Scientist: The target is an XRE family transcriptional regulator from Eubacteriales, possibly just one domain of it: MKAKYIGERITELRLKMEVSEYQMSYDLGHNKNYIRAITSGRSLPSVTGLFDIIDYFGLTPSEFFDTDYWNDMSEDL

The starting binder is an antibody Fv: VH: EVQLVQSGAEVKKPGESLKISCKGSGYSFSKYFLGWVRQMPGKGLEWMGFILANLGGTNYAPSFQGQVTISADKSISTAYLQWSSLKASDTAMYYCARIRKNIRLRALDSWGQGTLVTVSS VL: DIQMTQSPSSLSASVGDRVTITCRASQSISSRLAWYQQKPGKAPKLLIYAASSLQSGVPSRFSGSGSGTDFTLTISSLQPEDFATYYCQQSYSLPFTFGQGTKVEIK

Structure prediction before any mutation:
């Protein structure tokens, strides 16, 4: 569930930035499949990797997670 | 070739508003962070903050939060720096600059020519 | 905020001299440091990024070294066009911060 959020949030922001998963992986200093592996649900970024992704979008961590989708998940608790 | 062209010099009085511009060409403007740097007369460089036009997200250095507004119009590849009420201490040269995309190689790799803002009573 | 401290604040040198400018960060910034050159009345120009990578079009007499907290810009043989003010800048964390600058003057 939380892993799905990270992949979907990255995809949303990446599309607004008009950058491919390929290019974003290289911009983060990773192999070309790095972002695809995260967005497909095959892997999670490390804590450092997640903060690099958030910084790539120019967001604070709170801005990355302050969405209706994330907040709706917390209501299920 | 990457170019950032800034609006012309401004002479203003305290309390007036001002909006200066930075137009990018030769690259995909809205996909890069565009930062602003202040240089007061005879002083060093000060980081003000940036915008990413595709996301509309801004970030301000703490001393500039609430003092200026950074914005962009991606349809004309232009970023803006704006004051609602200028102070004499706002007298400075203001540069825009493009931030390199690669997070590990980030630097201000292309600079505008600068806009001199003079605020005097 | 990460404080960047340059040394010296100014120096005088002759054409052909080897010039060394240092930059110290108040905490580790890995290798996320850039060097800029600024001539009077002109915008700054990127020289070095990622501590040691030479920007395209910058003469090879410029070099950068260091990681962590201590960084160095070296001009191996000073040329007349190198008389300028030099700034370091960290890009490790927001807000980005600059050193106070080092003015290189003709002796």
């Amino acid at each position: 569930m939380k892993a799905k959020y990270i992949g979907e949030r990255i995809t949303e922001l990446r599309l607004k930035m008009e950058v491919s998963e390929y290019q974003m992986s290289y911009d983060l200093g990773h192999n070309k499949n790095y972002i695809r592996a995260i967005t497909s649900g095959r892997s999670l970024p490390s804590v450092t990797g997640l903060f690099d992704i958030i910084d790539y979008f120019g967001l604070t961590p709170s801005e990355f997670f302050d969405t209706d989708y994330w907040n709706d998940m917390s209501e299920d608790l | 070739e990457v170019q950032l062209v800034q609006s012309g010099a401004e002479v203003k009085k305290p309390g007036e508003s001002l909006k200066i511009s930075c137009k990018g060409s030769g690259y995909s403007f809205s996909k890069y962070f565009l930062g602003w740097v202040r240089q007061m007369p005879g002083k060093g460089l000060e980081w003000m903050g940036f915008i990413l036009a595709n996301l509309g997200g801004t970030n301000y250095a703490p001393s500039f939060q609430g003092q200026v507004t950074i914005s962009a119009d991606k349809s004309i590849s232009t970023a803006y720096l704006q004051w609602s009420s200028l102070k004499a201490s706002d007298t400075a040269m203001y540069y825009c600059a493009r931030i390199r995309k690669n997070i590990r190689l980030r630097a201000l790799d292309s600079w505008g020519q600068g806009t001199l803002v003079t605020v005097s009573s | 905020d990460i404080q960047m401290t340059q040394s010296p604040s100014s120096l005088s040198a002759s054409v052909g001299d080897r010039v060394t400018i240092t930059c110290r960060a108040s905490q580790s910034i890995s290798s996320r440091l850039a060097w800029y050159q600024q001539k009077p009345g002109k915008a700054p120009k990127l020289l070095i990024y990622a501590a040691s990578s030479l920007q395209s079009g910058v003469p090879s007499r410029f070099s950068g070294s260091g990681s962590g907290t201590d960084f160095t810009l070296t001009i191996s043989s000073l040329q007349p066009e190198d008389f300028a003010t030099y700034y370091c800048q960290q890009s490790y964390s927001l807000p980005f911060t600059f050193g106070q600058g080092t003015k290189v003057e003709i002796k």

Where is the site?

Colleague: It spans the target's helical residues L13, K16, M17, Q23, Y26, D27, L28, D52, D55, Y56 and F57, and loop residues E18, V19, G29, H30 and G58. Antibody residues carry HC or LC for heavy or light chain, numbered sequentially along each; unprefixed residues are the target's. All structures here are models, and the binding outcomes are predicted from them rather than measured.

Scientist: What does LC R32Y do, in CDR-L1?

Colleague: The starting design has no reliable placement on the target, so the arginine has no assignable contacts. Predicted affinity is lower with tyrosine. The mutant's placement is also uncertain, leaving no structural explanation, and the start remains the working design.

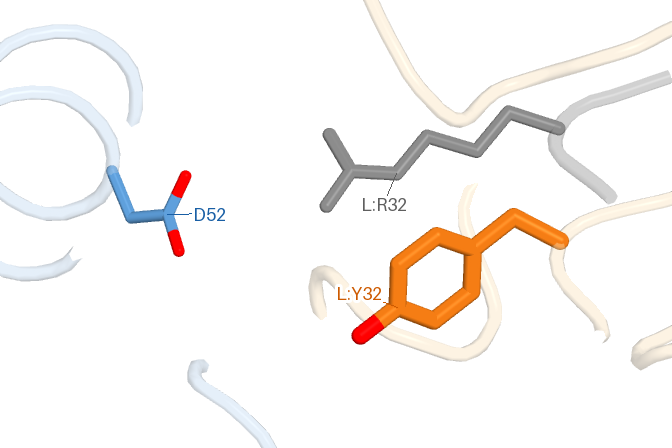
LC R32Y is shown with target D52, with the old side chain gray, the new one orange and target residues blue. In every panel, a dashed line is a polar contact in that particular model; only those that persist from model to model count as bonds in the text.

Scientist: And HC N102E, in CDR-H3?

Colleague: The asparagine's contacts are likewise unknown. This mutant has higher predicted affinity and becomes the working design. The glutamate lies near D27, where like charges should repel, so its contacts don't explain the gain.

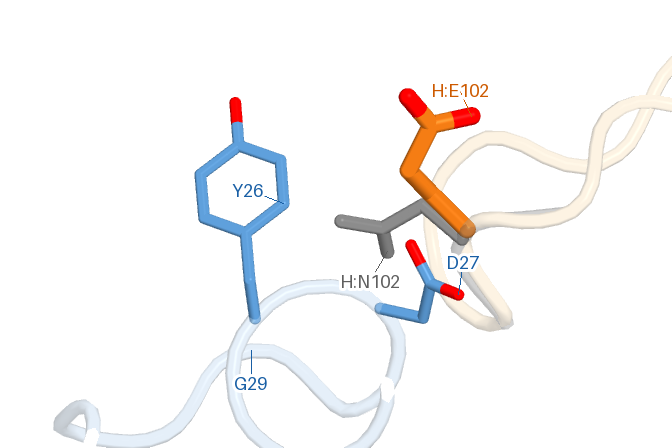
HC N102E is shown with target Y26, D27 and G29.

Scientist: What about HC K101R, next door?

Colleague: The lysine rests against D27. Predicted affinity is higher with arginine, which is carried forward. It forms a salt bridge with D27 and also reaches M17 and Y56, although HC N54 loses a hydrogen bond to the K16 backbone. Its broad, flat guanidinium group probably combines charge pairing and packing better than lysine's amine.

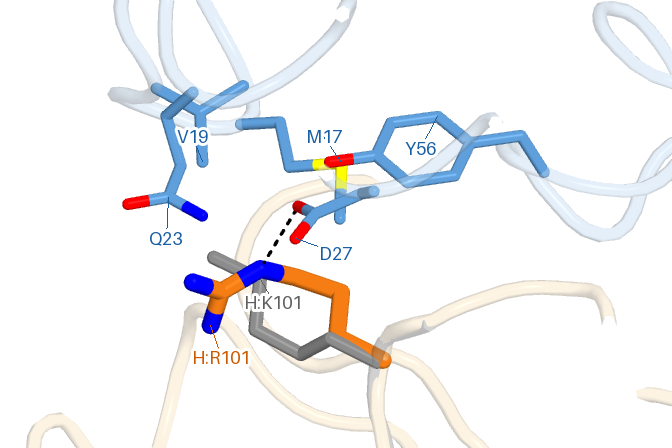
HC K101R is shown with target M17, D27 and Y56.

Scientist: How does HC R104S fare, in the same loop?

Colleague: This arginine hydrogen-bonds to the L28 backbone and pairs with D52. The mutation gives lower predicted affinity, so arginine stays. Serine makes no lasting contact, presumably because it lacks both the reach and the charge.

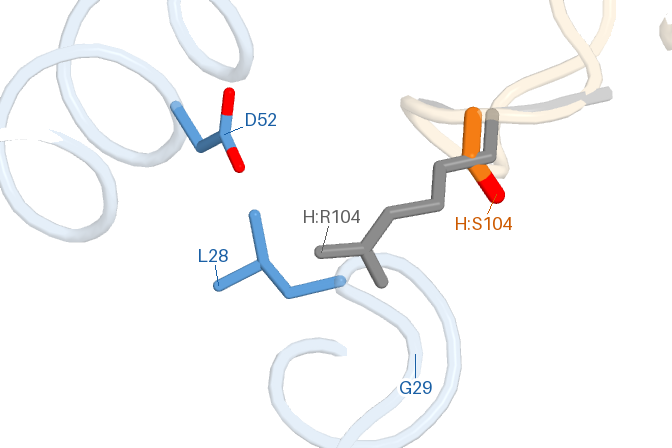
HC R104S is shown with target L28, G29 and D52.

Scientist: What happens with LC L94W, in CDR-L3?

Colleague: The leucine has no consistent contact with the target. Predicted affinity is higher, and tryptophan joins the working design. It hydrogen-bonds to D55, while HC I103 gains packing against D52 and HC R106 a salt bridge with D55. The indole NH offers a donor that leucine lacks, and the ring may also help seat CDR-H3.

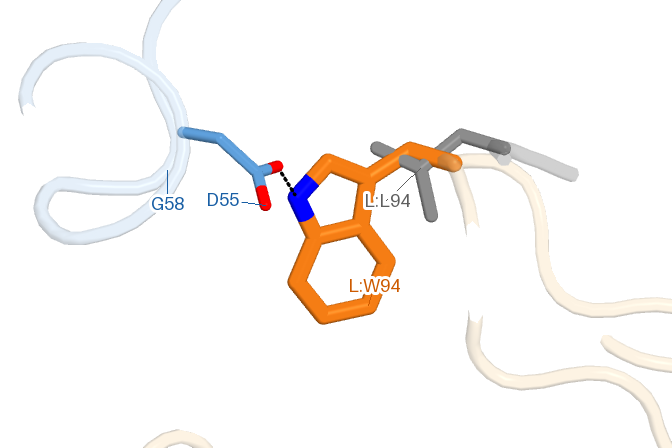
LC L94W is shown with target D55 and G58.

Scientist: And HC L55F, in CDR-H2?

Colleague: The leucine nestles among L13, K16, M17 and F57. With phenylalanine, predicted affinity is lower, so leucine is retained. The ring keeps the other partners but loses M17. HC R101 also loses M17 and Y56, though HC N54 picks up E18. A larger, rigid ring may fit this patch poorly despite being hydrophobic.

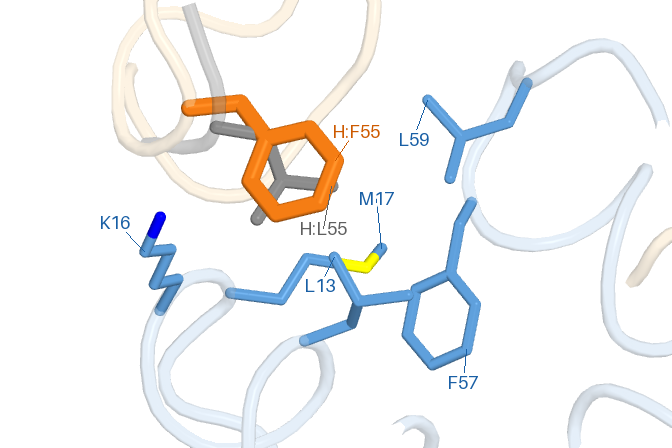
HC L55F is shown with target L13, K16, M17 and F57.

Scientist: What does HC F33L do, in CDR-H1?

Colleague: The phenylalanine lies against F57 and G58. Predicted affinity comes out lower, and the mutation is dropped. Leucine only grazes G58. HC L52 gains contact with F57, but HC L55 loses M17 and HC E102 comes near the like-charged D27. The flat ring probably covers this surface better than a branched chain.

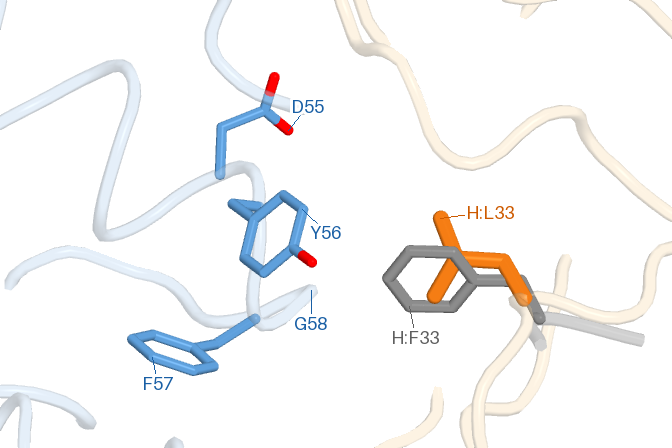
HC F33L is shown with target D55, Y56, F57 and G58.

Scientist: How about HC R101T?

Colleague: The arginine touches M17, D27 and Y56, with a salt bridge to D27. Threonine gives lower predicted affinity and is not kept. It merely brushes D27 and Y56, which suggests that this position needs length and positive charge.

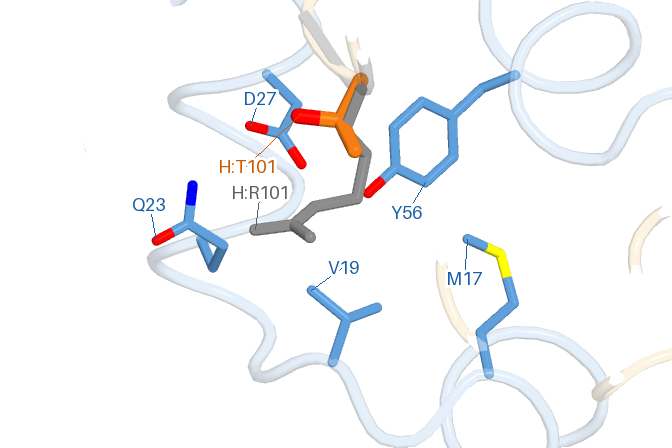
HC R101T is shown with target M17, D27 and Y56.

Scientist: And HC F50M, in CDR-H2?

Colleague: The phenylalanine sits against G58. Predicted affinity is about the same, and the working design stays as it is. Methionine hardly reaches G58, but HC N54 now touches E18, HC R106 hydrogen-bonds to the Y56 backbone, and LC R32 forms a salt bridge with D52. Those gains may offset the thinner packing.

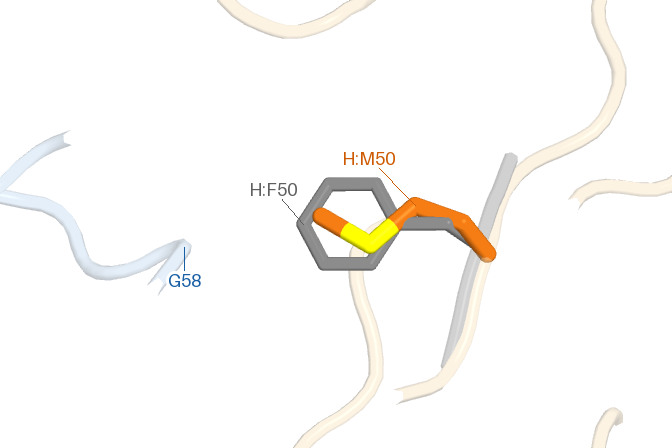
HC F50M is shown with target G58.

Scientist: What comes of HC N54Y, in that same loop?

Colleague: The asparagine lies against K16 and M17 and hydrogen-bonds to the backbone of both. Predicted affinity is far lower for the mutant, so asparagine stays. Tyrosine still touches both and adds packing and a hydrogen bond with E18, but the backbone bonds vanish. HC R101 also trades its packing against M17 and Y56 for a hydrogen bond to Y56. The small amide probably fits the backbone in a way the bulky ring cannot.

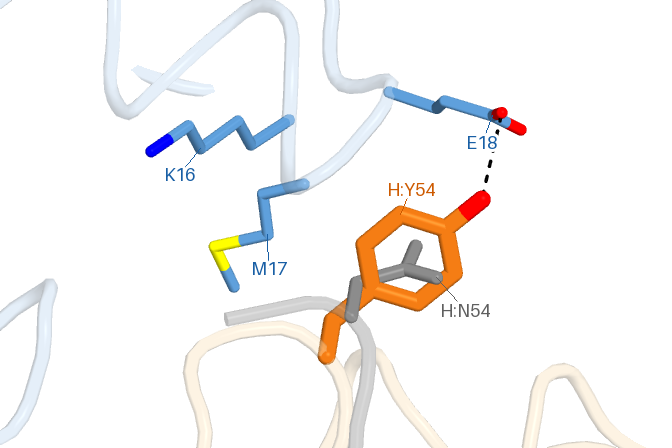
HC N54Y is shown with target K16, M17 and E18.

Scientist: What about HC F50W?

Colleague: Again the starting point is phenylalanine against G58. Here predicted affinity is higher, and the mutant becomes the working design. Tryptophan also lies on G58, while HC F33 loses F57, HC L55 loses L13 and HC R101 loses M17. A wider ring might better cover the backbone that glycine leaves exposed, but the contacts alone don't account for the gain.

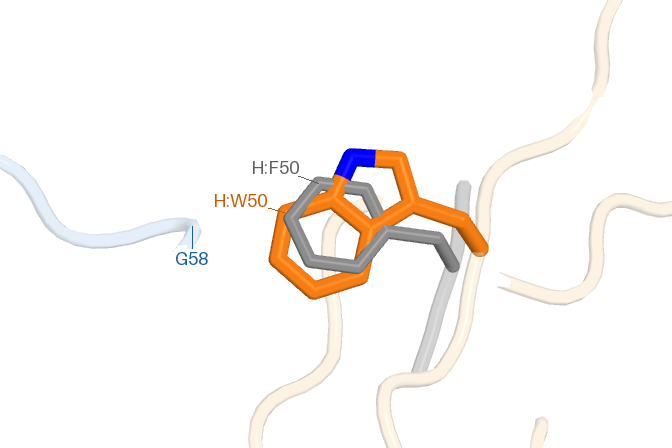
HC F50W is shown with target G58.

Scientist: And HC S30A, in CDR-H1?

Colleague: The serine has no persistent partner on the target. Predicted affinity is essentially unchanged, and serine is kept. Alanine finds no partner either, so the position probably lies outside the interface.

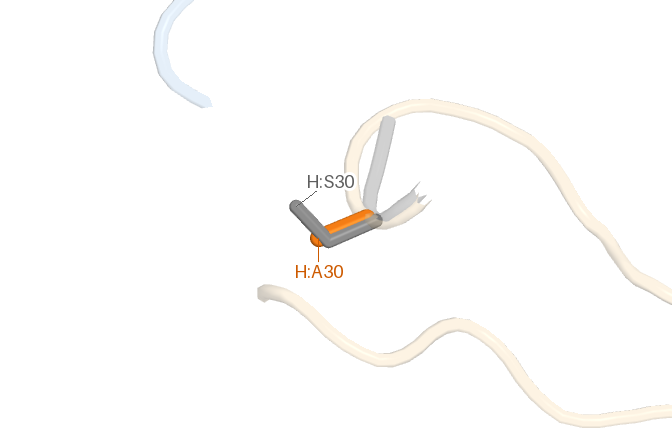
HC S30A is shown, with no target residue near enough to draw.

Scientist: How does HC R106K fare, in CDR-H3?

Colleague: The arginine holds D55 through a salt bridge and a hydrogen bond to its backbone. With lysine, predicted affinity is far lower, so arginine remains. Lysine makes no stable contact, and HC E102 comes close to D27. Charge alone seems insufficient: arginine's spread of donors can probably engage side chain and backbone together.

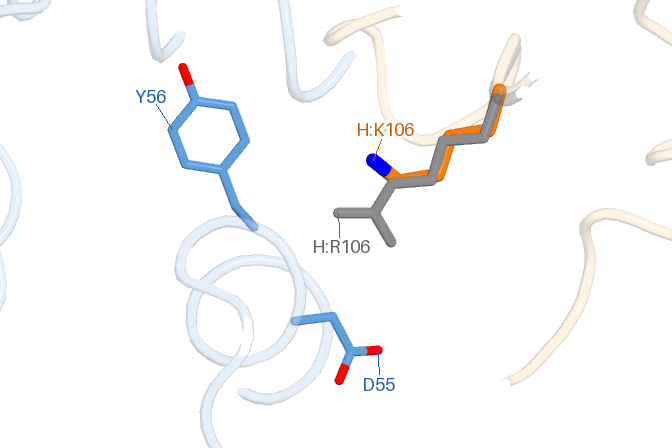
HC R106K is shown with target D55 and Y56.

Scientist: What does HC R101L do?

Colleague: In the working design, this arginine lies against D27 and Y56 and pairs with D27's charge. Predicted affinity is lower, and the mutation is set aside. Like threonine, leucine only skims those two residues, so hydrophobic bulk apparently cannot replace a long, charged side chain.

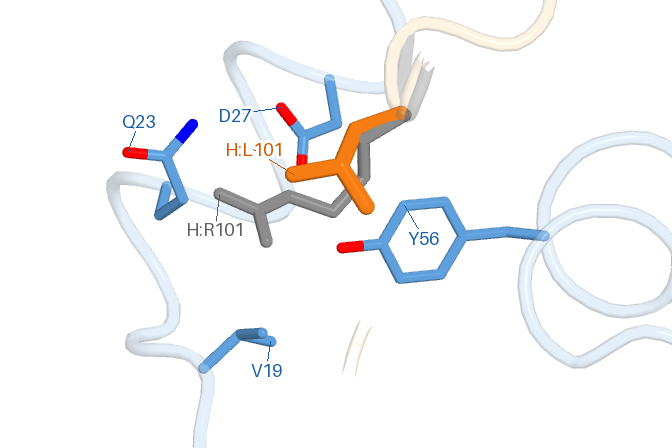
HC R101L is shown with target V19, Q23, D27 and Y56.

Scientist: And HC L52N, in CDR-H2?

Colleague: The leucine contacts M17. The mutant's predicted affinity is lower, so leucine stays. Asparagine instead hydrogen-bonds to the F57 backbone, while HC F33 regains F57 and HC L55 regains L13. Nonpolar contact with methionine is probably worth more than these additions, since burying an amide costs it its bonds to water.

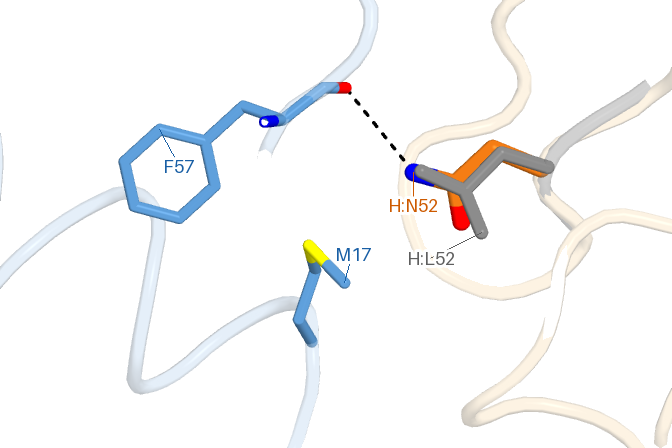
HC L52N is shown with target M17 and F57.

Scientist: What happens with HC L55D?

Colleague: This leucine now rests on K16, M17 and F57. Predicted affinity is far lower, and aspartate is rejected. It has no lasting contact, HC N54 loses its bond to the M17 backbone, and HC R101 and HC I103 lose packing against D27 and Y56, respectively. A charge facing this largely nonpolar patch likely unsettles the wider interface.

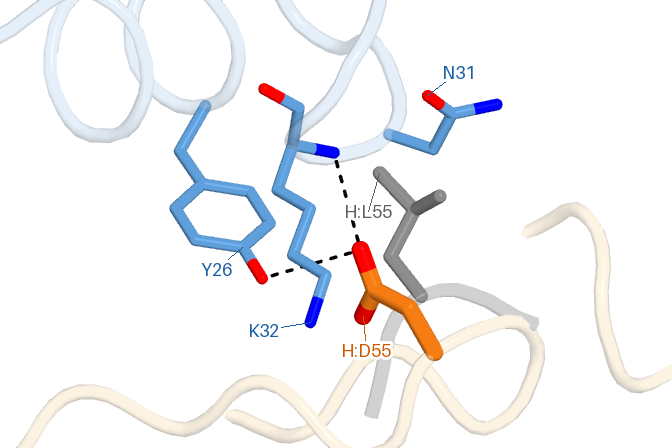
HC L55D is shown with target Y26, N31 and K32, with the old binder superimposed on the new pose.

Scientist: Which design is best overall?

Colleague: The one combining HC F50W+K101R+N102E with LC L94W. Its predicted affinity is far higher than the starting design's, and its interface is modelled with confidence. Its sequence is: VH: EVQLVQSGAEVKKPGESLKISCKGSGYSFSKYFLGWVRQMPGKGLEWMGWILANLGGTNYAPSFQGQVTISADKSISTAYLQWSSLKASDTAMYYCARIRREIRLRALDSWGQGTLVTVSS VL: DIQMTQSPSSLSASVGDRVTITCRASQSISSRLAWYQQKPGKAPKLLIYAASSLQSGVPSRFSGSGSGTDFTLTISSLQPEDFATYYCQQSYSWPFTFGQGTKVEIK

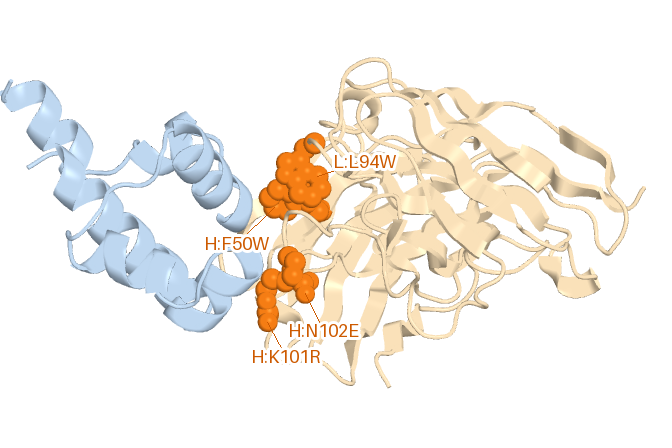
The whole final complex is shown with the target pale blue, the binder pale orange and the side chains that differ from the start as orange spheres.

Scientist: So what does this target want from a binder?

Colleague: The predictions favor arginines in CDR-H3 facing its acidic residues and exposed backbone: HC R101 at D27, HC R106 at D55, and HC R104 at the backbone of L28 and G29. Among them, HC I103 packs against L28, D52 and Y56 and bonds backbone to backbone with D27. LC W94 adds a hydrogen bond to D55. Glutamate is favored over asparagine at HC 102, for unclear reasons.

Around M17 and F57, they favor leucines at HC 52 and HC 55, with the compact HC N54 bonding to the M17 backbone and HC K31 to that of E18. Over G58, they favor the aromatic rings of HC F33 and HC W50.

They argue against replacing those arginines, even with lysine at HC 101 or HC 106, against bulky rings at HC 54 or HC 55, and against polar or charged substitutes for the two leucines.